Interviewer: The surface this binder covers, on an anti-sigma factor antagonist from Streptomycetaceae, combines helices and loops, with hydrophobic side chains lying among acidic residues and arginines.

The target sequence is: MLMDWLRVSSHRHEGWTVVEVSGELDVATRNQLGDHLEEVIAERTPARVVLDMSGLDFCDASGLSVLVAAHHAAKGRQGQLRLVCPQRRIRRLLHITELSDVMPVFDTVAQATAAVKDREEEVLQPWPGLQSEVTS

The starting minibinder, of 90 residues, is: SSSAKEIIKEIAKELEDDDDDDEDVLKKAKEMLKYLRALAKDPSDENRRKAGRKMEKYLDSLNDDILRLIYRLFFIILQLMKKKKKKKKR

Modelled complex:
């Protein structure tokens, strides 16, 4: 009855699987999302997944840990995990944890499914000070 | 040594090296570390939830440098708990 602090559903849109999540994402609820993401990522190659986080009322770093695993799983399926996150506080969390450097973040599903993805891999190094030094 | 110990040292240095000891910043950082210490000692779901909520509470209250270090520590603690669940005899 009130055990569903997190709701997860998915559908196909424009060649992407859109996973919608709402409620609270934390240590108690993250496995529901993680299991669902694992399932949709395993269904296709390339695994093109958009996680729509716009329905989340709360998210902490413990909840975000499932996104790291999903990101790697999607890449292992020659695909990508994109995030839709219009909430300012959750975007700040994504920035502080550096997840927004790895997973593209958009304001809407329409933006996430329309964006050209192959450019993002070539400009995923926005921190020149973190680049490799001259070693040879 | 563990990456957690090095991060804790960096946090302490960042708080000491911050010009004009900002007492409000120090108090908030100590509070967050208190919850992370409790989580490291007792990695229950209750303590994970408490730490996560405390960390989110101060998300807008500290600068990025301090927050990044504290969140890295939180993530390391969470990862160590995953490894303990997979411990096998051999």
């Amino acid at each position: 009855m009130l055990m569903d602090w997190l709701r997860v559903s998915s559908h196909r849109h424009e060649g992407w699987t859109v996973v919608e999540v709402s409620g609270e994402l934390d240590v108690a609820t993250r496995n529901q999302l993680g299991d669902h993401l694992e399932e949709v990522i395993a269904e296709r190659t390339p695994a093109r997944v958009v996680l729509d986080m716009s329905g989340l009322d709360f998210c902490d770093a413990s909840g975000l840990s499932v996104l790291v695993a999903a990101h790697h799983a999607a890449k292992g399926r020659q695909g990508q995990l994109r995030l839709v996150c219009p909430q300012r506080r959750i975007r700040r969390l994504l920035h502080i944890t550096e997840l927004s450097d790895v997973m593209p973040v958009f304001d809407t599903v329409a933006q996430a499914t329309a964006a050209v993805k192959d450019r993002e891999e070539e400009v995923l190094q926005p921190w020149p000070g973190l680049q490799s030094e001259v070693t040879s | 040594s563990s990456s957690a110990k090095e991060i804790i040292k960096e946090i302490a240095k960042e708080l000491e090296d911050d010009d004009d000891d900002d007492e409000d910043v120090l108090k908030k950082a100590k509070e967050m570390l208190k919850y992370l210490r409790a989580l490291a000692k007792d990695p229950s779901d209750e303590n994970r939830r408490k730490a996560g909520r405390k960390m989110e509470k101060y998300l807008d209250s500290l600068n990025d440098d301090i927050l990044r270090l504290i969140y890295r520590l939180f993530f390391i603690i969470l990862q160590l708990m995953k490894k303990k669940k997979k411990k096998k005899k051999r």

How do they meet?

Designer: Mainly through the binder's third and fourth helices. Everything I describe, structures and outcomes alike, is a model's prediction, plausible but untested by experiment. Each mutant is made from and compared with the reference, the best design so far.

Interviewer: What happens with binder Glu56 to Phe together with Arg68 to Lys?

Designer: Glu56, in helix 3, lies against target Phe58 and forms a salt bridge and a backbone hydrogen bond with Arg89. Arg68, in helix 4, bonds to target His95 and Glu98. The pair gives a predicted gain and becomes the reference. Phe56 nestles against target Phe58, Arg89 and Ile90, while Lys68 meets Ile96 and Trp127. Nonpolar contact may outweigh the lost salt bridges, but neither swap can be credited alone.

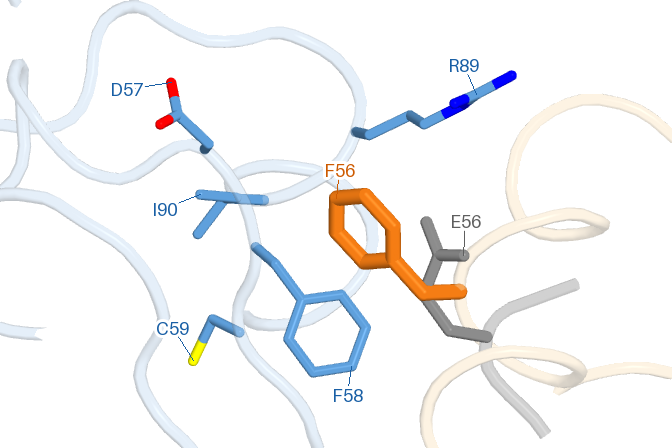
Binder Glu56 to Phe, with the old side chain gray, the new one orange, and target residues including Phe58, Arg89 and Ile90 blue. Dashes in these pictures mark polar contacts in a single prediction; some don't hold up in repeat predictions, and the text doesn't count them.

Interviewer: And Leu59 to Gln, in helix 3?

Designer: Leu59 rests on target Arg89 and Leu93, with a backbone hydrogen bond to Arg92. Predicted affinity falls, so leucine stays. Gln59 keeps that bond and adds one to the Arg89 backbone, but loses the packing, which this reference seems to need.

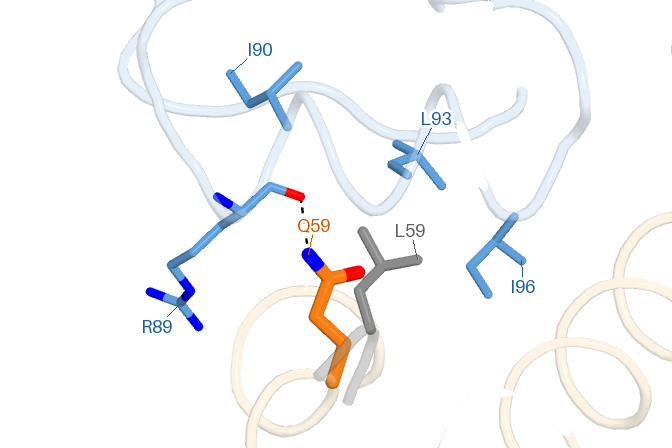
Binder Leu59 to Gln beside target Arg89 and Leu93.

Interviewer: What about Tyr71 to Leu, in helix 4?

Designer: Tyr71 touches target Ala61, Leu93 and Ile96. The swap is a predicted loss and is dropped. Leu71 reaches Ile96 and Thr97, so in this setting the smaller side chain may leave Leu93 less well covered.

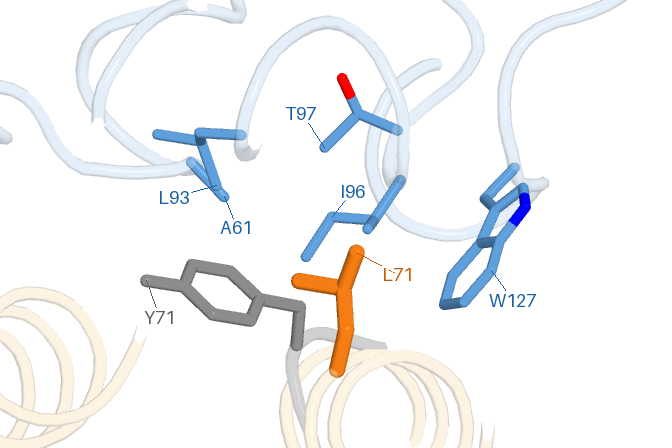
Binder Tyr71 to Leu among target Ala61, Leu93, Ile96 and Thr97.

Interviewer: Suppose Leu59 to Gln comes with Leu78 to Phe.

Designer: Leu59 has its contacts with target Arg89, Arg92 and Leu93, while Leu78, in helix 4, only grazes Ser62. Predicted affinity falls sharply, and the reference stands. The mutant cannot be placed reliably on the target, so there are no contacts to explain the loss.

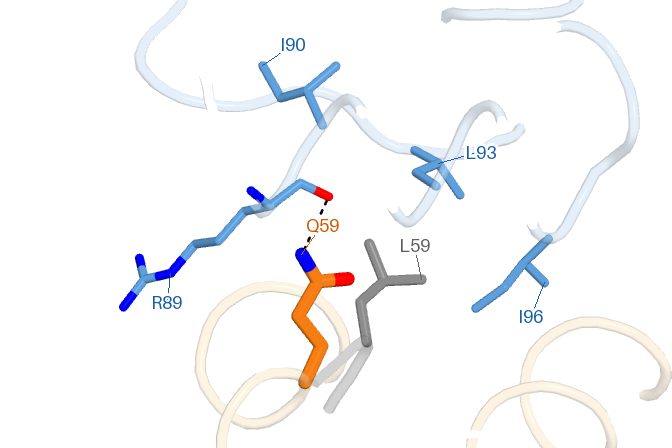
Binder Leu59 to Gln, with target Arg89, Ile90, Leu93 and Ile96.

Interviewer: How does Asn63 to Ser fare?

Designer: Asn63, in the loop between the two helices, hardly reaches target Arg92. Predicted affinity is about level, and the swap is left out. Serine is just as marginal, which suggests neither side chain contributes much.

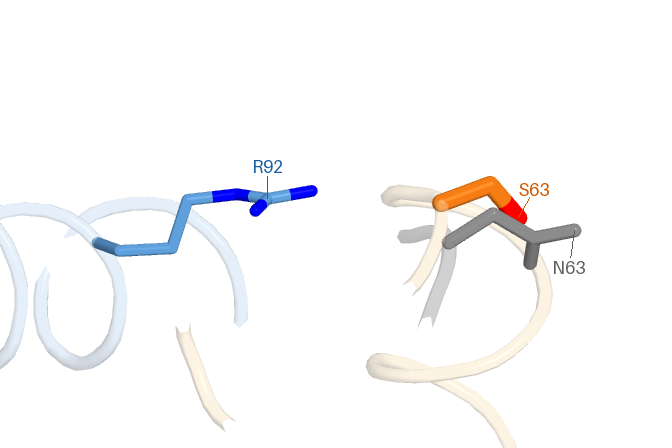
Binder Asn63 to Ser near target Arg92.

Interviewer: What does Arg48 to Tyr do?

Designer: Arg48, in helix 3, leans on target Val27 but sits close to the positive charge of target Arg30. Here there is a large predicted gain, and this mutant becomes the reference. Tyr48 keeps Val27 and adds Ser62, while binder Phe56 picks up target Leu93. Relief of charge repulsion is a likely reason, along with a ring that suits valine's nonpolar surface.

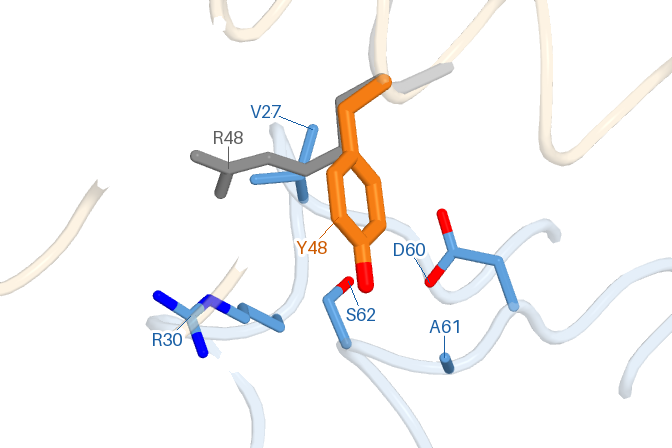
Binder Arg48 to Tyr beside target Val27, Arg30 and Ser62.

Interviewer: And taking that Tyr48 to Phe?

Designer: Tyrosine touches target Val27 and Ser62. Removing its hydroxyl leaves predicted affinity much the same, so Tyr48 remains. Phe48 holds Val27 without Ser62, suggesting the hydroxyl is dispensable.

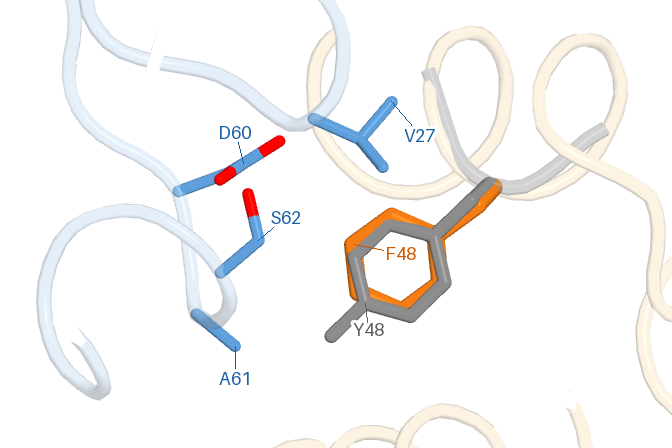
Binder Tyr48 to Phe near target Val27 and Ser62.

Interviewer: What about Tyr71 to Leu on this reference?

Designer: Tyr71 now contacts target Ala61, Leu64, Leu93 and Thr97. Predicted affinity rises, and Leu71 joins the reference. It sits against Leu93, Ile96 and Thr97, and binder Leu67 also gains target Leu93. The same swap loses when the binder has Arg48, so Tyr48 may shift the fit enough for leucine to settle into this hydrophobic patch.

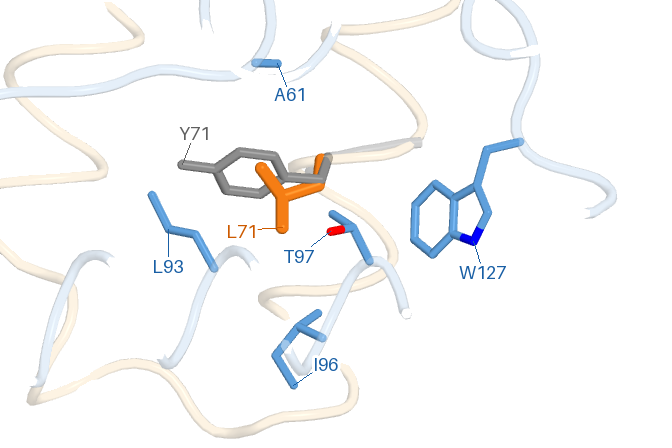
Binder Tyr71 to Leu, with the old binder laid onto the new pose, near target Leu93, Ile96 and Thr97.

Interviewer: How does Leu78 to Phe do alone?

Designer: Leu78 now lies against target Arg30 and Ser62. The prediction hardly moves, and leucine is kept. Phe78 adds contact with target Val27, but that extra reach apparently brings little.

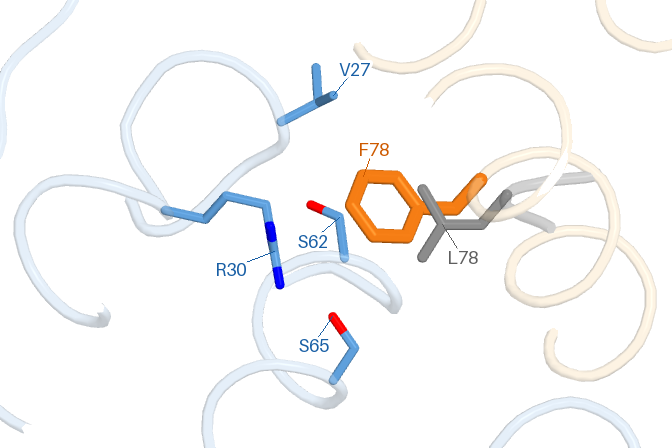
Binder Leu78 to Phe beside target Val27, Arg30 and Ser62.

Interviewer: And Leu59 to Gln in the present setting?

Designer: Leu59 still covers target Arg89 and Leu93, with its backbone bond to Arg92. This time predicted affinity holds steady, and the reference is unchanged. Gln59 makes the same hydrogen bonds as before but now also lies along both arginines. That may offset losing Leu93, which binder Phe56, Leu67 and Leu71 all cover.

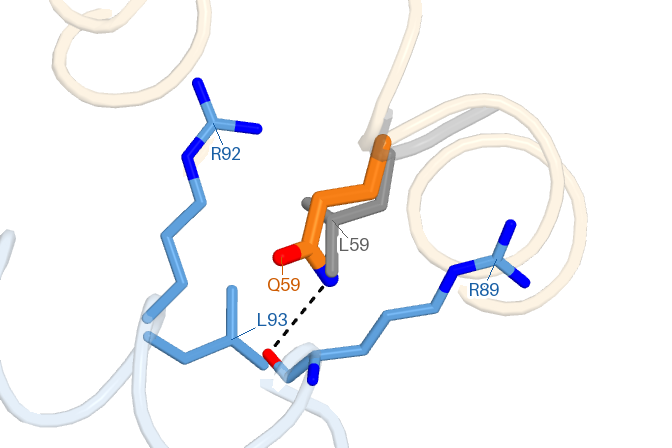
Binder Leu59 to Gln among target Arg89, Arg92 and Leu93.

Interviewer: What comes of Lys57 to Phe?

Designer: Lys57, in helix 3, just brushes target Arg89. There is no clear predicted change, so lysine stays. The ring also only brushes Arg89, and probably has too little surface within reach to bury itself.

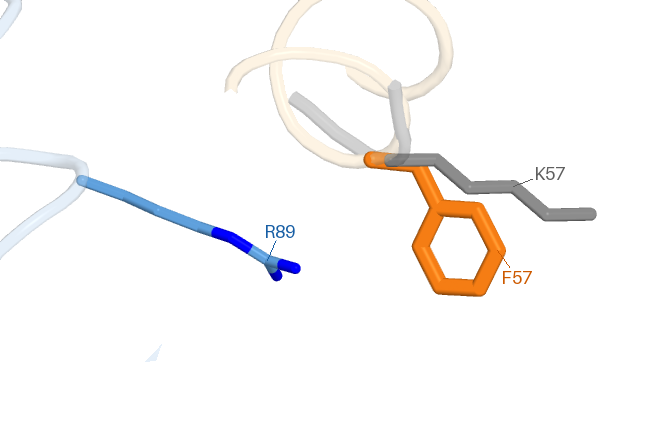
Binder Lys57 to Phe near target Arg89.

Interviewer: What of Tyr48 to Phe with Leu71 in place?

Designer: Tyr48 still meets target Val27 and Ser62. Predicted affinity is again similar, and tyrosine is retained. Phe48 keeps both contacts here, supporting the idea that either uncharged ring serves.

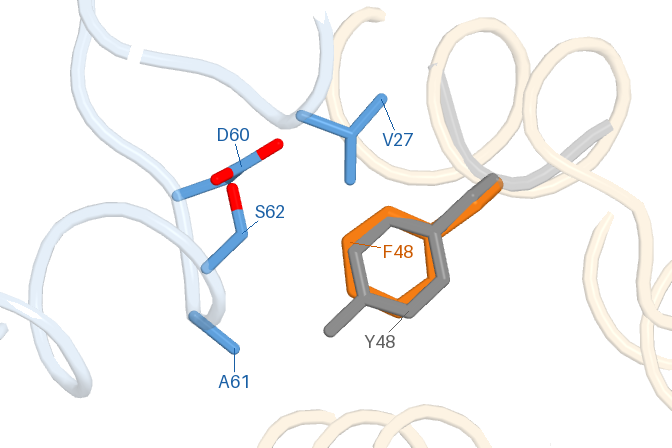
Binder Tyr48 to Phe, with target Val27, Ala61 and Ser62.

Interviewer: And Asp18 to Ser together with Gly52 to Ser?

Designer: Asp18, in a loop, has no lasting contact with the target, and Gly52, in helix 3, skims target Phe58. The pair is neutral in the prediction and is not adopted. Ser18 remains uninvolved, while Ser52 touches and hydrogen-bonds to target Asp60. That bond may only repay the cost of displacing water.

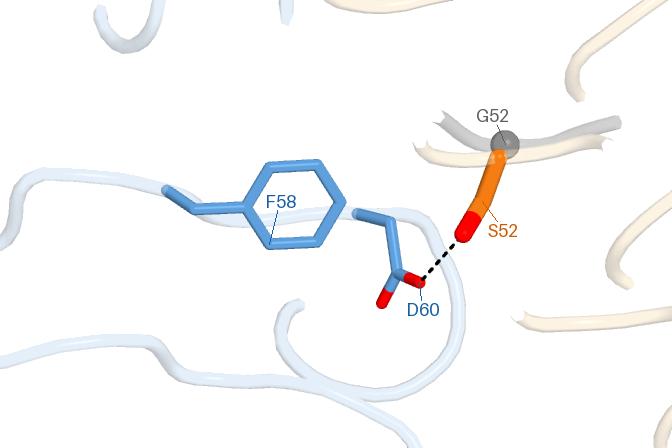
Binder Gly52 to Ser beside target Phe58 and Asp60.

Interviewer: What if Gly52 to Ser is paired with Leu59 to Gln?

Designer: Gly52 is at the edge of target Phe58, and Leu59 engages Arg89, Arg92 and Leu93. Predicted affinity stays about where it is, as does the reference. Ser52 bonds to target Asp60 and Gln59 to the Arg89 backbone, so again added hydrogen bonds seem to be an even trade.

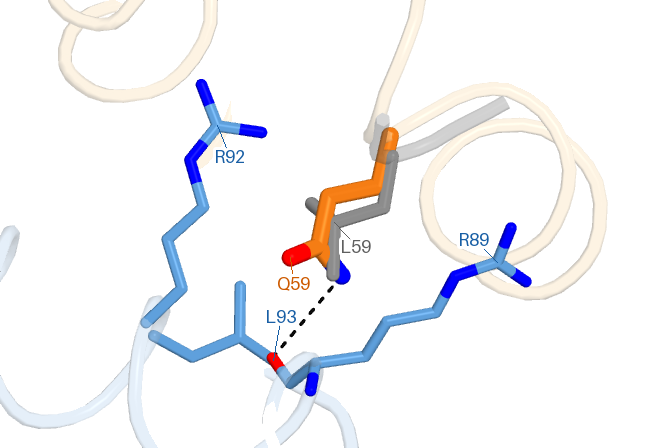
Binder Leu59 to Gln near target Arg89, Arg92 and Leu93.

Interviewer: How about Lys82 to Gln?

Designer: Lys82, in helix 4, puts a positive charge near target Arg30. No predicted gain or loss emerges, and lysine remains. Gln82 removes the charge but scarcely contacts Arg30, so any repulsion from this position is probably mild.

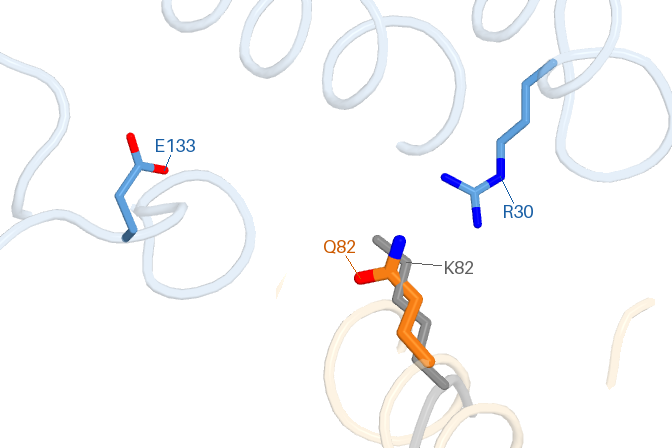
Binder Lys82 to Gln, with target Arg30 and Glu133.

Interviewer: And Arg72 to Gln?

Designer: Arg72, also in helix 4, makes only glancing contact with target Trp127 and Pro128. The mutant is predicted to bind about equally well and is set aside. Gln72 settles on Trp127 while binder Leu78 loses target Arg30, changes that may cancel.

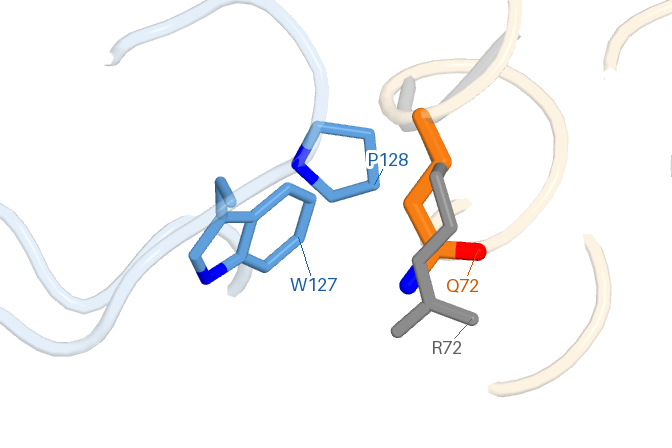
Binder Arg72 to Gln beside target Trp127 and Pro128.

Interviewer: What happens with Lys68 to Tyr?

Designer: Lys68 rests against target Ile96. Predicted affinity is essentially unchanged, so lysine stays. Tyr68 touches the same residue, suggesting that lysine's hydrocarbon stem already does that job.

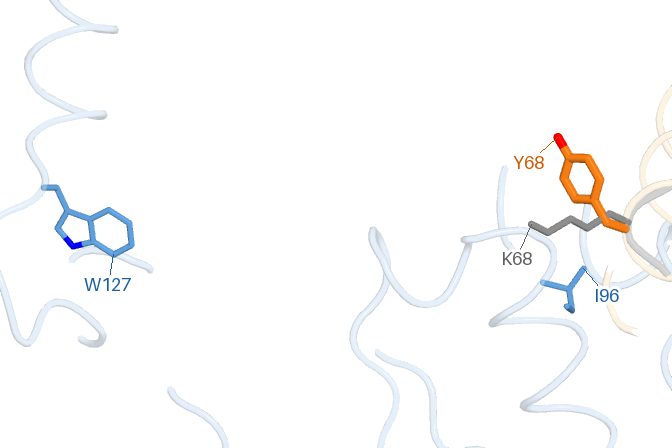
Binder Lys68 to Tyr near target Ile96 and Trp127.

Interviewer: Which design comes out best overall?

Designer: The one carrying Arg48 to Tyr, Glu56 to Phe, Arg68 to Lys and Tyr71 to Leu. It shows a large predicted gain over the start, and its interface is modelled with confidence.

Its sequence is: SSSAKEIIKEIAKELEDDDDDDEDVLKKAKEMLKYLRALAKDPSDENYRKAGRKMFKYLDSLNDDILKLILRLFFIILQLMKKKKKKKKR

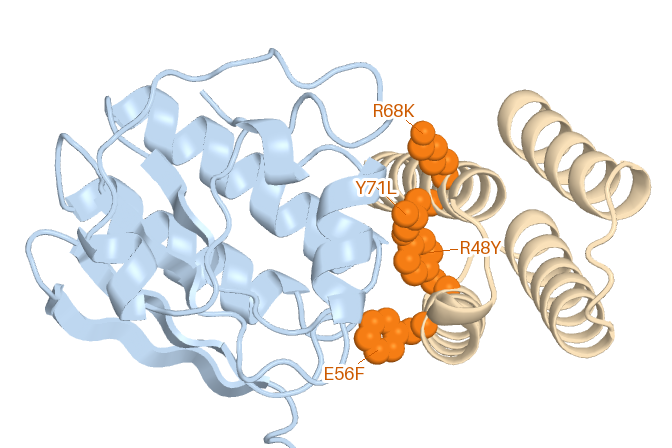
The whole final complex, with the target pale blue, the binder pale orange and the side chains that differ from the start as orange spheres.

Interviewer: So what does this target want from a binder?

Designer: The predictions favor an uncharged aromatic, Tyr or Phe, at binder position 48, against target Val27. They also favor nonpolar cover for target Phe58, Ile90, Leu93 and Ile96, supplied by binder Phe56, Leu59, Leu67 and Leu71. The evidence for Phe56 is shared with Lys68, where tyrosine serves too, and leucine at 71 is preferred only once Tyr48 is present. Binder Phe74 and Phe75 extend the cover to target Ala61.

Around that core, the model pairs opposite charges: binder Arg49 with target Asp26, binder Arg53 with target Glu24 and Asp26, binder Asp60 with target Arg88, and binder Asp64 with target Arg92. No swap tests those pairs directly.

The predictions argue against arginine at binder position 48, close to target Arg30, and for caution with glutamine at 59, which is neutral at best. Rings at binder positions 57 and 78 and a hydrogen bond from 52 bring no predicted benefit. Because one swap can alter the effect of another, a result on one reference is worth rechecking on the next.